# Reading a minibinder interface one design at a time

The target was an HTH domain-containing protein from Salinigranum, or possibly one domain of it.

Target sequence: MPTTTRPRVELWIRTLPAGEGEEHDELRRRLAWLDRRGVIESVRVRTWPHEVALDGPTTPRDRAIANRVRAFRQWAAEQGVTLPAFGDRTTAGVGRMGPEYTALTLPQTALAVTREGVLQWVAPCVEDGRERTPMEWVGAATEGDAPGCDVGPRLVA

Starting binder sequence: MSPKEKEEQERVSREFLMIIAQIQAIAQSLDALWLRANKGKNKSGGRGRRMFKKAEEDIEEAIQEVEDLKEAVINMYFDNRM

Computed backbone of the complex, before any changes:
């Protein structure tokens, strides 16, 4: 039973090809450190492909991913930030995909922060013309300054 | 951790990556099978449509189970490396 408002972290990565799992080791290790220090409640690692189809027949996995990104986009619109790493494009179909379709492209790495089921932050994003990355969020969380890590004074002048 | 313990950890890590790749291959095959069932459903009526709809639903369940397995093994891989 959570008695604090510690955030949960969702780490989304591309499928791990042989020999490339190490590129996420530092990010995962720092998230584990934040967990041990009580800054975050948990970390879940999820995977996604380079893109998913948005129209035509979509698998349950692709639909779940699209739904999650829709939540990210709603959050971004509410916060006044943009998510350029998540792109829509018309892709000419080849092989079994048929003619043209709209696809959602997905970044190699993304981080989502929730507290009690409510999105607090999504990275990468662009805020006030500046790119905010997953590693930047982790760095800010280490210093107690990250969105969703609201454990310091707050209504104190 | 000793050099031998680090070497064993890396060997285990490589085994996890291999298992993850196998799970992903199964997931891709299920995706392809789902698409075929969905296409068959949309091109059929009557008994054929019900047959393809049943297959589509069964494959959806299998897809979810494979995704849950993939998530679990990915997290084991990272836990082993920390």
């Amino acid at each position: 039973m959570p008695t604090t408002t510690r955030p949960r972290v969702e780490l989304w990565i591309r499928t791990l090809p042989a020999g490339e799992g190490e590129e996420h080791d530092e990010l995962r290790r720092r998230l584990a450190w934040l967990d041990r220090r009580g800054v975050i409640e948990s970390v879940r690692v999820r995977t996604w492909p380079h893109e998913v189809a948005l129209d035509g027949p979509t698998t349950p996995r692709d639909r779940a991913i699209a739904n999650r990104v829709r939540a990210f986009r709603q959050w971004a619109a509410e916060q006044g930030v943009t998510l350029p790493a998540f792109g829509d494009r018309t892709t000419a179909g080849v092989g079994r995909m048929g003619p043209e379709y709209t696809a959602l492209t997905l970044p190699q790495t993304a981080l989502a922060v929730t507290r009690e089921g409510v999105l607090q932050w999504v990275a990468p994003c662009v805020e006030d013309g500046r790119e905010r990355t997953p590693m930047e969020w982790v760095g800010a969380a280490t210093e107690g300054d990250a969105p969703g890590c609201d454990v310091g004074p707050r209504l104190v002048a | 951790m000793s050099p031998k313990e680090k070497e064993e950890q890396e060997r285990v890590s490589r085994e996890f990556l291999m298992i993850i790749a196998q799970i992903q291959a199964i997931a891709q095959s299920l995706d392809a099978l789902w698409l075929r069932a969905n296409k068959g459903k949309n091109k059929s009526g009557g008994r054929g449509r019900r047959m393809f709809k049943k297959a589509e639903e069964d494959i959806e369940e299998a897809i979810q189970e494979v995704e849950d397995l993939k998530e679990a093994v990915i997290n084991m891989y990272f836990d082993n490396r920390m």

All structures and effects on binding here were computed, not measured, and may be mistaken.

## Charged contacts and the binder's tail

The first design changed the binder's L to K at position 17 and E to R at position 71, and it ranked far worse than the starting sequence. L17, on the first helix, had rested against the target's L16, while E71, on the second, had formed salt bridges with the target's R44 and R46. No reliable pose emerged. An arginine facing arginines plausibly caused repulsion, although lysine beside a hydrophobic residue may also have hurt.

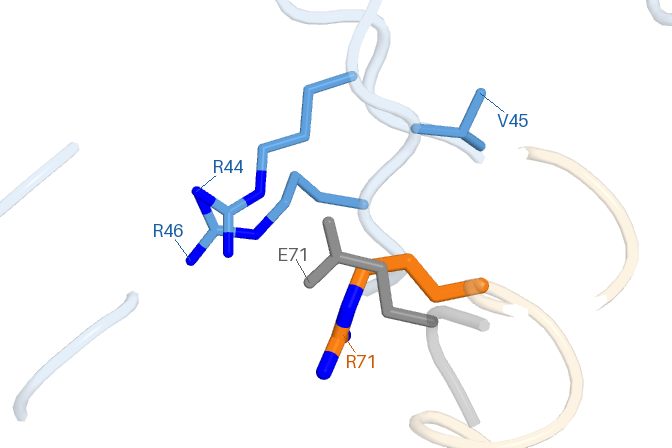
E to R at position 71 is shown near target R44, V45 and R46, with the old side chain gray, the new one orange and the target's residues blue. In every panel, a dashed line is a polar contact in that particular model; a bond that most other predictions lack is treated as absent in the text.

Changing Y to R at position 77 and R to Q at position 81 also ranked far worse than the parent sequence, meaning the best design so far. On the second helix, Y77 had covered the target's L16 and R81 had paired with the target's D25. The mutations removed an aromatic surface and a matching charge, but the complex was too uncertain to show which mattered.

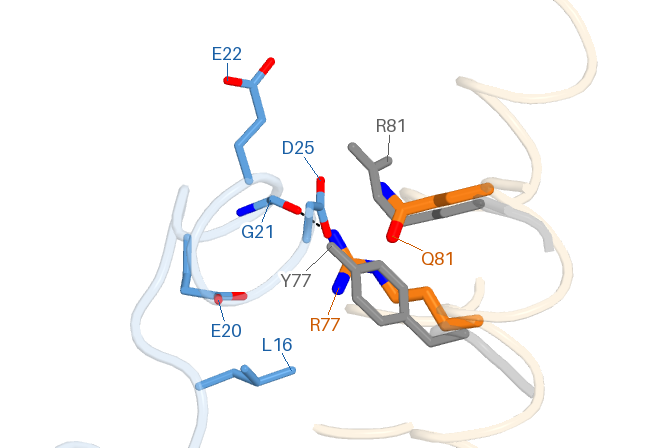
Y to R at position 77 and R to Q at position 81 appear with target L16, E22 and D25.

With E to R at position 10 and M to W at position 82, the design ranked worse. E10 had sat near the like-charged target E22, and R10 found no lasting partner. In the binder's tail, M82 had lain against the target's R28 and A32, whereas W82 settled on nothing, and the neighboring bridge from R81 to target D25 disappeared. Losses at the tail may have outweighed any relief from repulsion.

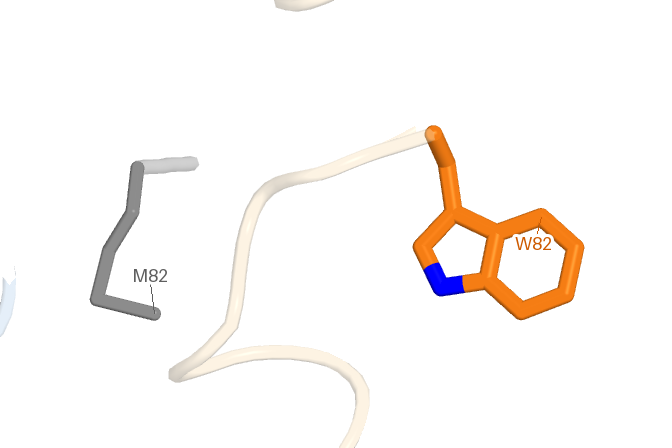
M to W at position 82 is shown with the old binder laid onto the new pose.

Next came L to V at position 17 with E to D at position 57, which ranked better. The shorter V17 only grazed the target's L16 and P17, and position 57 made no steady contact with either side chain. Elsewhere, the binder's I63 reached target R61, while its W34 left target T58 and its E60 lost a salt bridge to target R63. These contacts did not readily explain the gain. Both mutations entered the parent sequence.

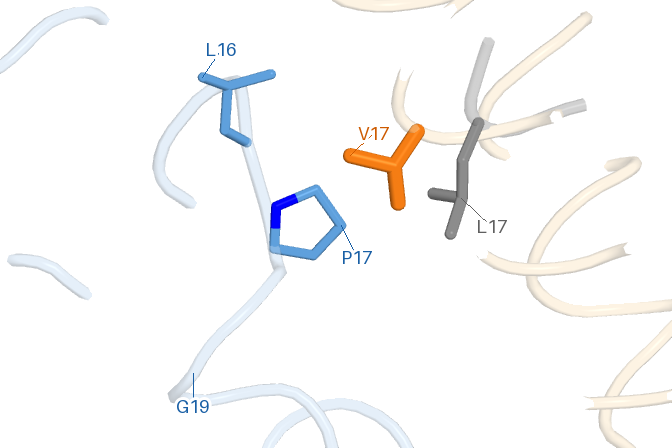
L to V at position 17 is drawn beside target L16, P17 and G19.

## Around the target's R61

A design with D to N at position 31 and I to M at position 74 ranked far worse. D31 had touched the target's T59 and formed a salt bridge with its R61, and I74 had leaned on V45 in a target strand. Asparagine keeps roughly the shape of aspartate without the charge, and methionine is more flexible than isoleucine. Either could have mattered, but the binder could not be placed with confidence.

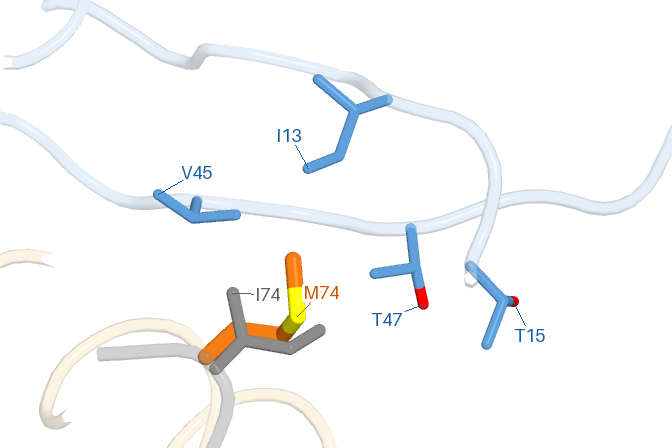
I to M at position 74 is shown among target I13, T15, V45 and T47.

E to Q at position 67, together with F to Q at position 78, likewise ranked far worse. E67 had been another acidic partner of target R61, and F78 had nestled among the target's I13, H24, D25 and R28. A charge pair and a large hydrophobic contact were given up at once, and no dependable pose remained to interpret.

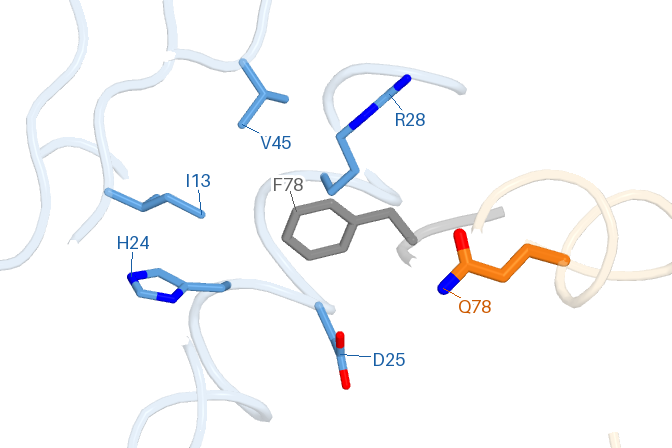
F to Q at position 78 appears with target I13, H24, D25, R28 and V45, with the variant laid onto the earlier design's pose.

The single mutation Q to E at position 24 ranked better and was carried forward. On the first helix, Q24 had only brushed the target's T15 and R61, whereas E24 settled against T15 and formed a salt bridge with R61. Glutamine and glutamate are nearly the same size, so the added charge was the likely cause. Other contacts moved too, including a regained hydrogen bond from the binder's N75 to the backbone of target V45.

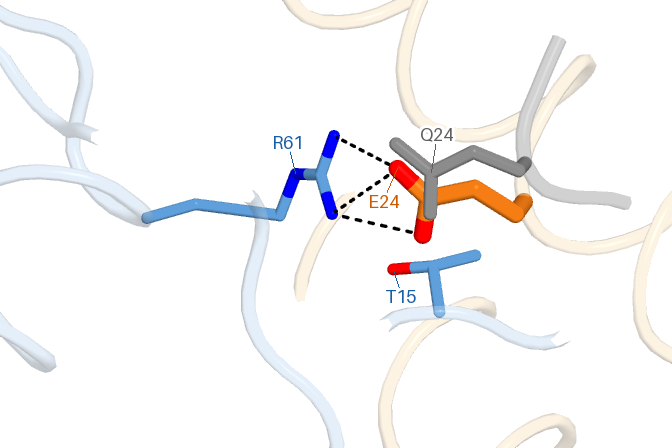
Q to E at position 24 is drawn with target T15 and R61.

Combining A to D at position 27 with E to D at position 67 gave a design that ranked far worse. A27 had sat against target R61, and D27 kept that contact while adding a salt bridge. The shortened D67 retained its own bridge but no longer lay along the arginine, and the binder's E24 and I63 lost their hold on it. More negative charge was apparently no substitute for a good fit around R61.

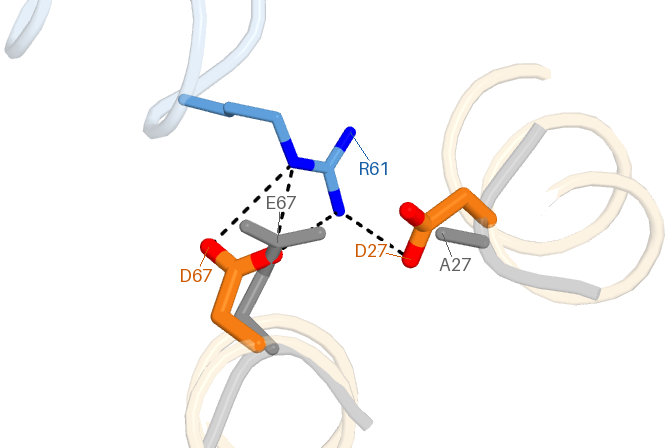
A to D at position 27 and E to D at position 67 are shown around target R61.

The pairing of A to W at position 27 and D to E at position 31 ranked far worse as well. Both original residues had contacted target R61, and the new arrangement could not be trusted. Tryptophan may have crowded a space suited to alanine, or the longer acid may have misplaced its charge.

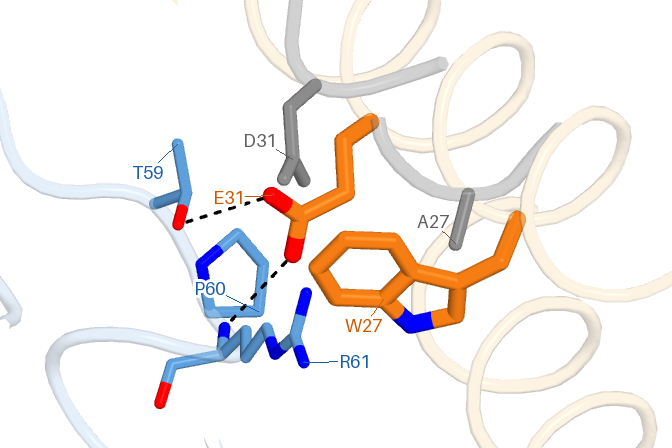
A to W at position 27 and D to E at position 31 appear beside target T59, P60 and R61.

The next design changed V to L at position 17 and W to Y at position 34, and it ranked better. The restored leucine met target L16, where valine had by then been touching target A18. Y34 preserved tryptophan's contacts with the target's T59 and P60 and added a hydrogen bond to its R63, as a ring bearing a hydroxyl can. Salt bridges also returned between binder E71 and target R46, and between binder D79 and target R28. Neither mutation could be credited alone, and both joined the parent sequence.

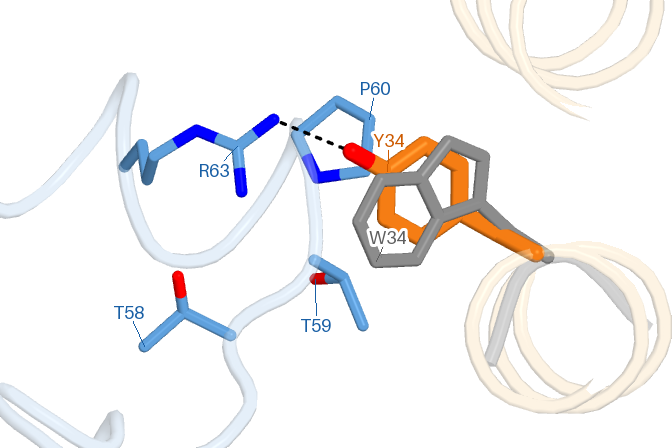
W to Y at position 34 is shown with target T58, T59, P60 and R63.

## The target's T59 and the pocket beside its V45

D to W at position 31 with F to Q at position 78 ranked far worse. W31 only skimmed target T59 and offered no charge to target R61. Q78 hydrogen-bonded to the backbone of target R28 and still touched target V45, but gave up the ring's contacts with target I13 and H24. The whole binder shifted, and its E24 lost the bridge to R61. The new hydrogen bond evidently did not make up for these changes.

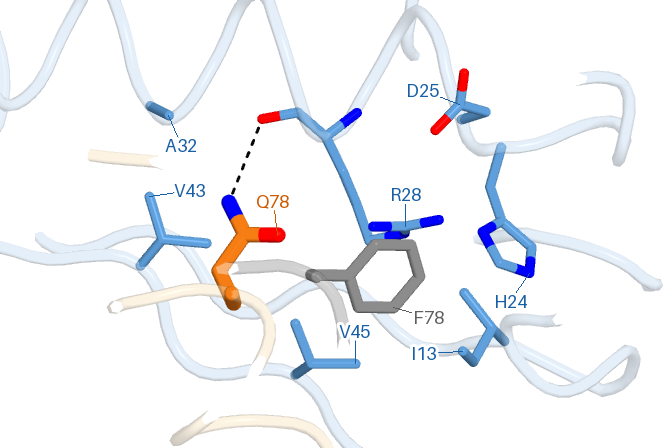
F to Q at position 78 is drawn among target I13, H24, R28 and V45.

Another design carried D to A at position 31 and E to T at position 67, and it too ranked far worse. Both acids had formed salt bridges with target R61, reaching it from different binder helices. Afterward, A31 scarcely met target T59, T67 had no stable partner, and the binder's A27 and I63 came away from R61. This suggested that the acids helped hold the arginine against its nonpolar neighbors.

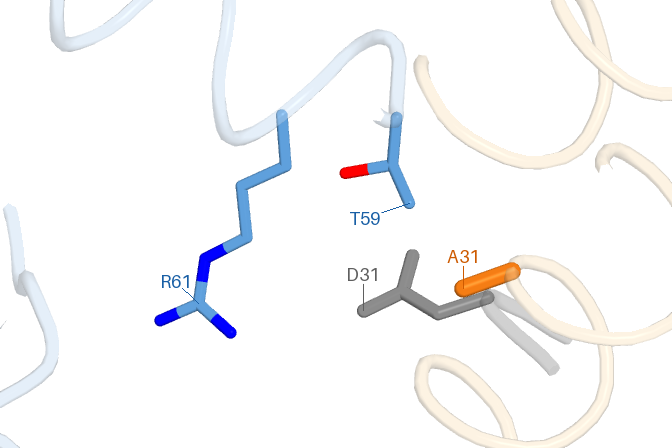
D to A at position 31 appears with target T59 and R61.

On its own, F to L at position 78 ranked worse. Leucine kept contact with the target's R28 and V45 but did not reach its I13 and H24, and the binder's E71 parted from target R46. Hydrophobic character alone therefore seemed insufficient in this pocket, where the broad phenyl ring spanned a strand and a helix.

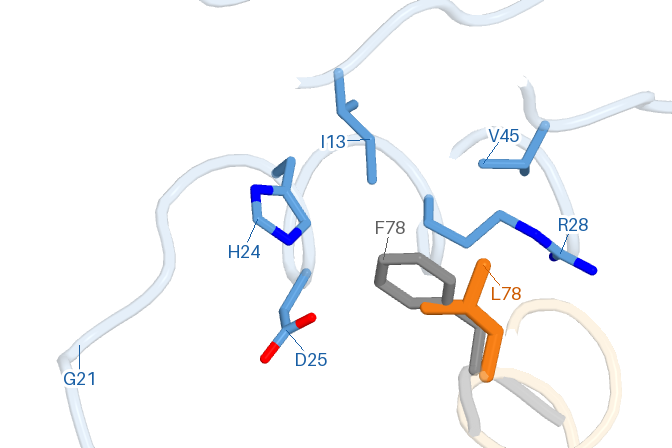
F to L at position 78 is shown near target I13, H24, R28 and V45.

When A to I at position 27 accompanied F to W at position 78, the design ranked worse. Despite its size, I27 made only glancing contact with target R61. W78 touched the target's L11, R28 and V45 but missed I13 and H24, and the bridge from binder D79 to target R28 broke. The larger ring may have fitted less well, although the isoleucine could have shared the cost.

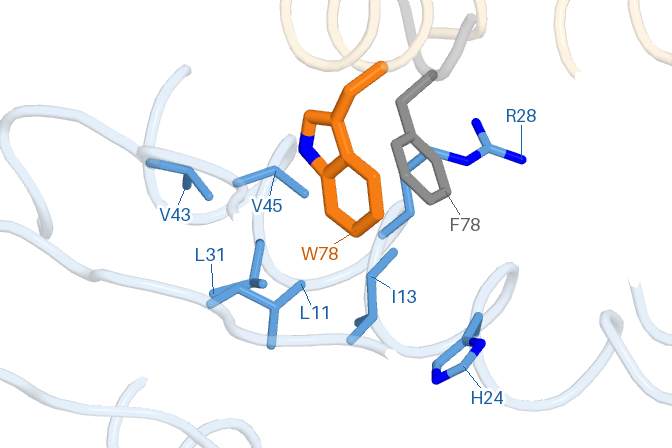
F to W at position 78 is drawn with target L11, I13, H24, R28 and V45.

## The target's P57 to T59 loop and its R28 helix

Mutating Y to I at position 34 and L to F at position 35 produced a design that ranked far worse. I34 retained target P60 but lost target T59 and the hydrogen bond to target R63. F35 kept leucine's contacts with the target's P57 and T59 and added T58. Losing the tyrosine was a plausible cause, though the extra bulk at position 35 could not be ruled out.

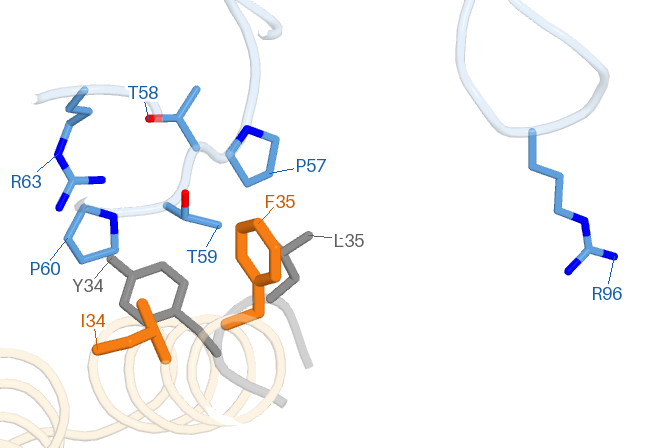
Y to I at position 34 and L to F at position 35 appear along target P57, T58, T59, P60 and R63.

D to L at position 31, made alone, ranked far worse. Leucine still lay against target T59 but could not form the salt bridge with target R61, and the binder's A27 and I63 also lost that arginine. This design isolated the importance of D31. Its charge probably mattered, and the earlier design with glutamate hinted, less cleanly, that its length did too.

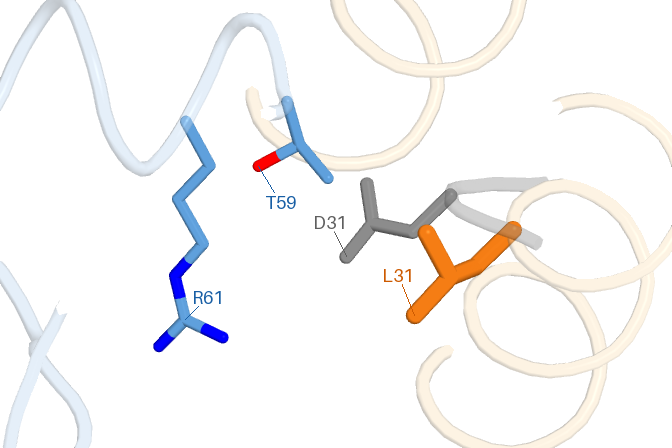
D to L at position 31 is shown beside target T59 and R61.

A to R at position 27 plus L to Q at position 35 also ranked far worse. R27 put a positive charge against target R61, and the bridge from binder D31 to that residue vanished. Q35 traded leucine's contacts with target P57 and T59 for a hydrogen bond to the backbone of target T58. Repulsion and the loss of nonpolar contact may both have contributed.

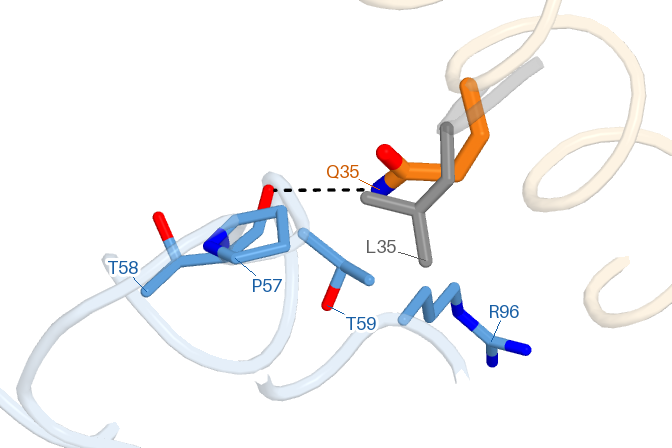
L to Q at position 35 is drawn with target P57, T58, T59 and R96.

With A to E at position 21 and M to F at position 82, the design ranked about the same, and the parent sequence was retained. A21 had had no regular partner, and E21 only grazed the target's L16 and A18. F82 lay along the target's D25, R28 and R29, whereas methionine had met R28 and A32. Both positions may have been tolerant, or the effects may have cancelled.

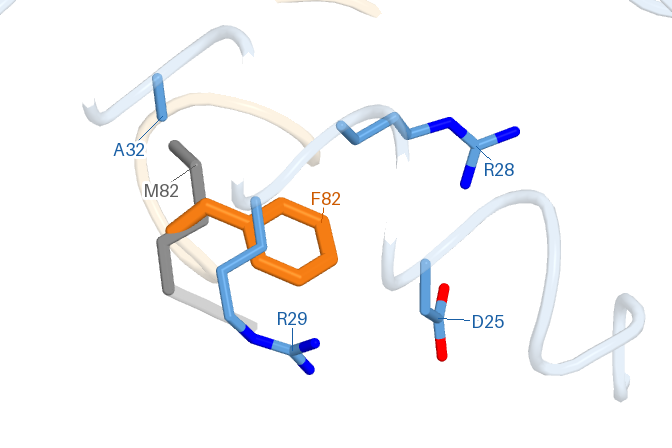
M to F at position 82 appears beside target D25, R28, R29 and A32.

## The whole interface

The best design overall carried Q to E at position 24, W to Y at position 34 and E to D at position 57, with leucine back at position 17. It ranked far better than the start, and its interface was predicted with confidence.

Final binder sequence: MSPKEKEEQERVSREFLMIIAQIEAIAQSLDALYLRANKGKNKSGGRGRRMFKKAEDDIEEAIQEVEDLKEAVINMYFDNRM

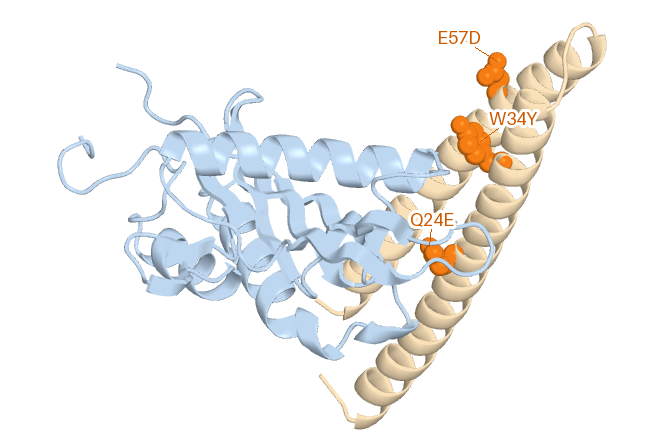
The final complex is shown with the target pale blue, the binder pale orange and the side chains that differ from the start as orange spheres.

The predictions favored a binder that surrounded the target's R61 with well-placed acids, E24, D31 and E67, alongside a small A27 and a nonpolar I63. Single mutations supported E24 and D31 directly. Beside the target's loop, the favored combination was Y34, offering a ring and a hydrogen bond, with an aliphatic L35. At the other end, the pocket formed by the target's I13, H24, R28 and V45 favored phenylalanine at binder position 78.

Evidence for the supporting positions came only from paired mutations. The favored binder kept hydrophobic residues at positions 17, 74 and 82, an acid at 71 facing the target's R44 and R46, and a base at 81 facing the target's D25. D57 had no evident role at the interface.

The predictions argued against replacing D31 or F78 and, less directly, against enlarging or charging position 27, shortening or neutralizing E67, and setting positive charges opposite the target's arginines. A new salt bridge or hydrogen bond was no guarantee of a better rank when the surrounding fit was lost.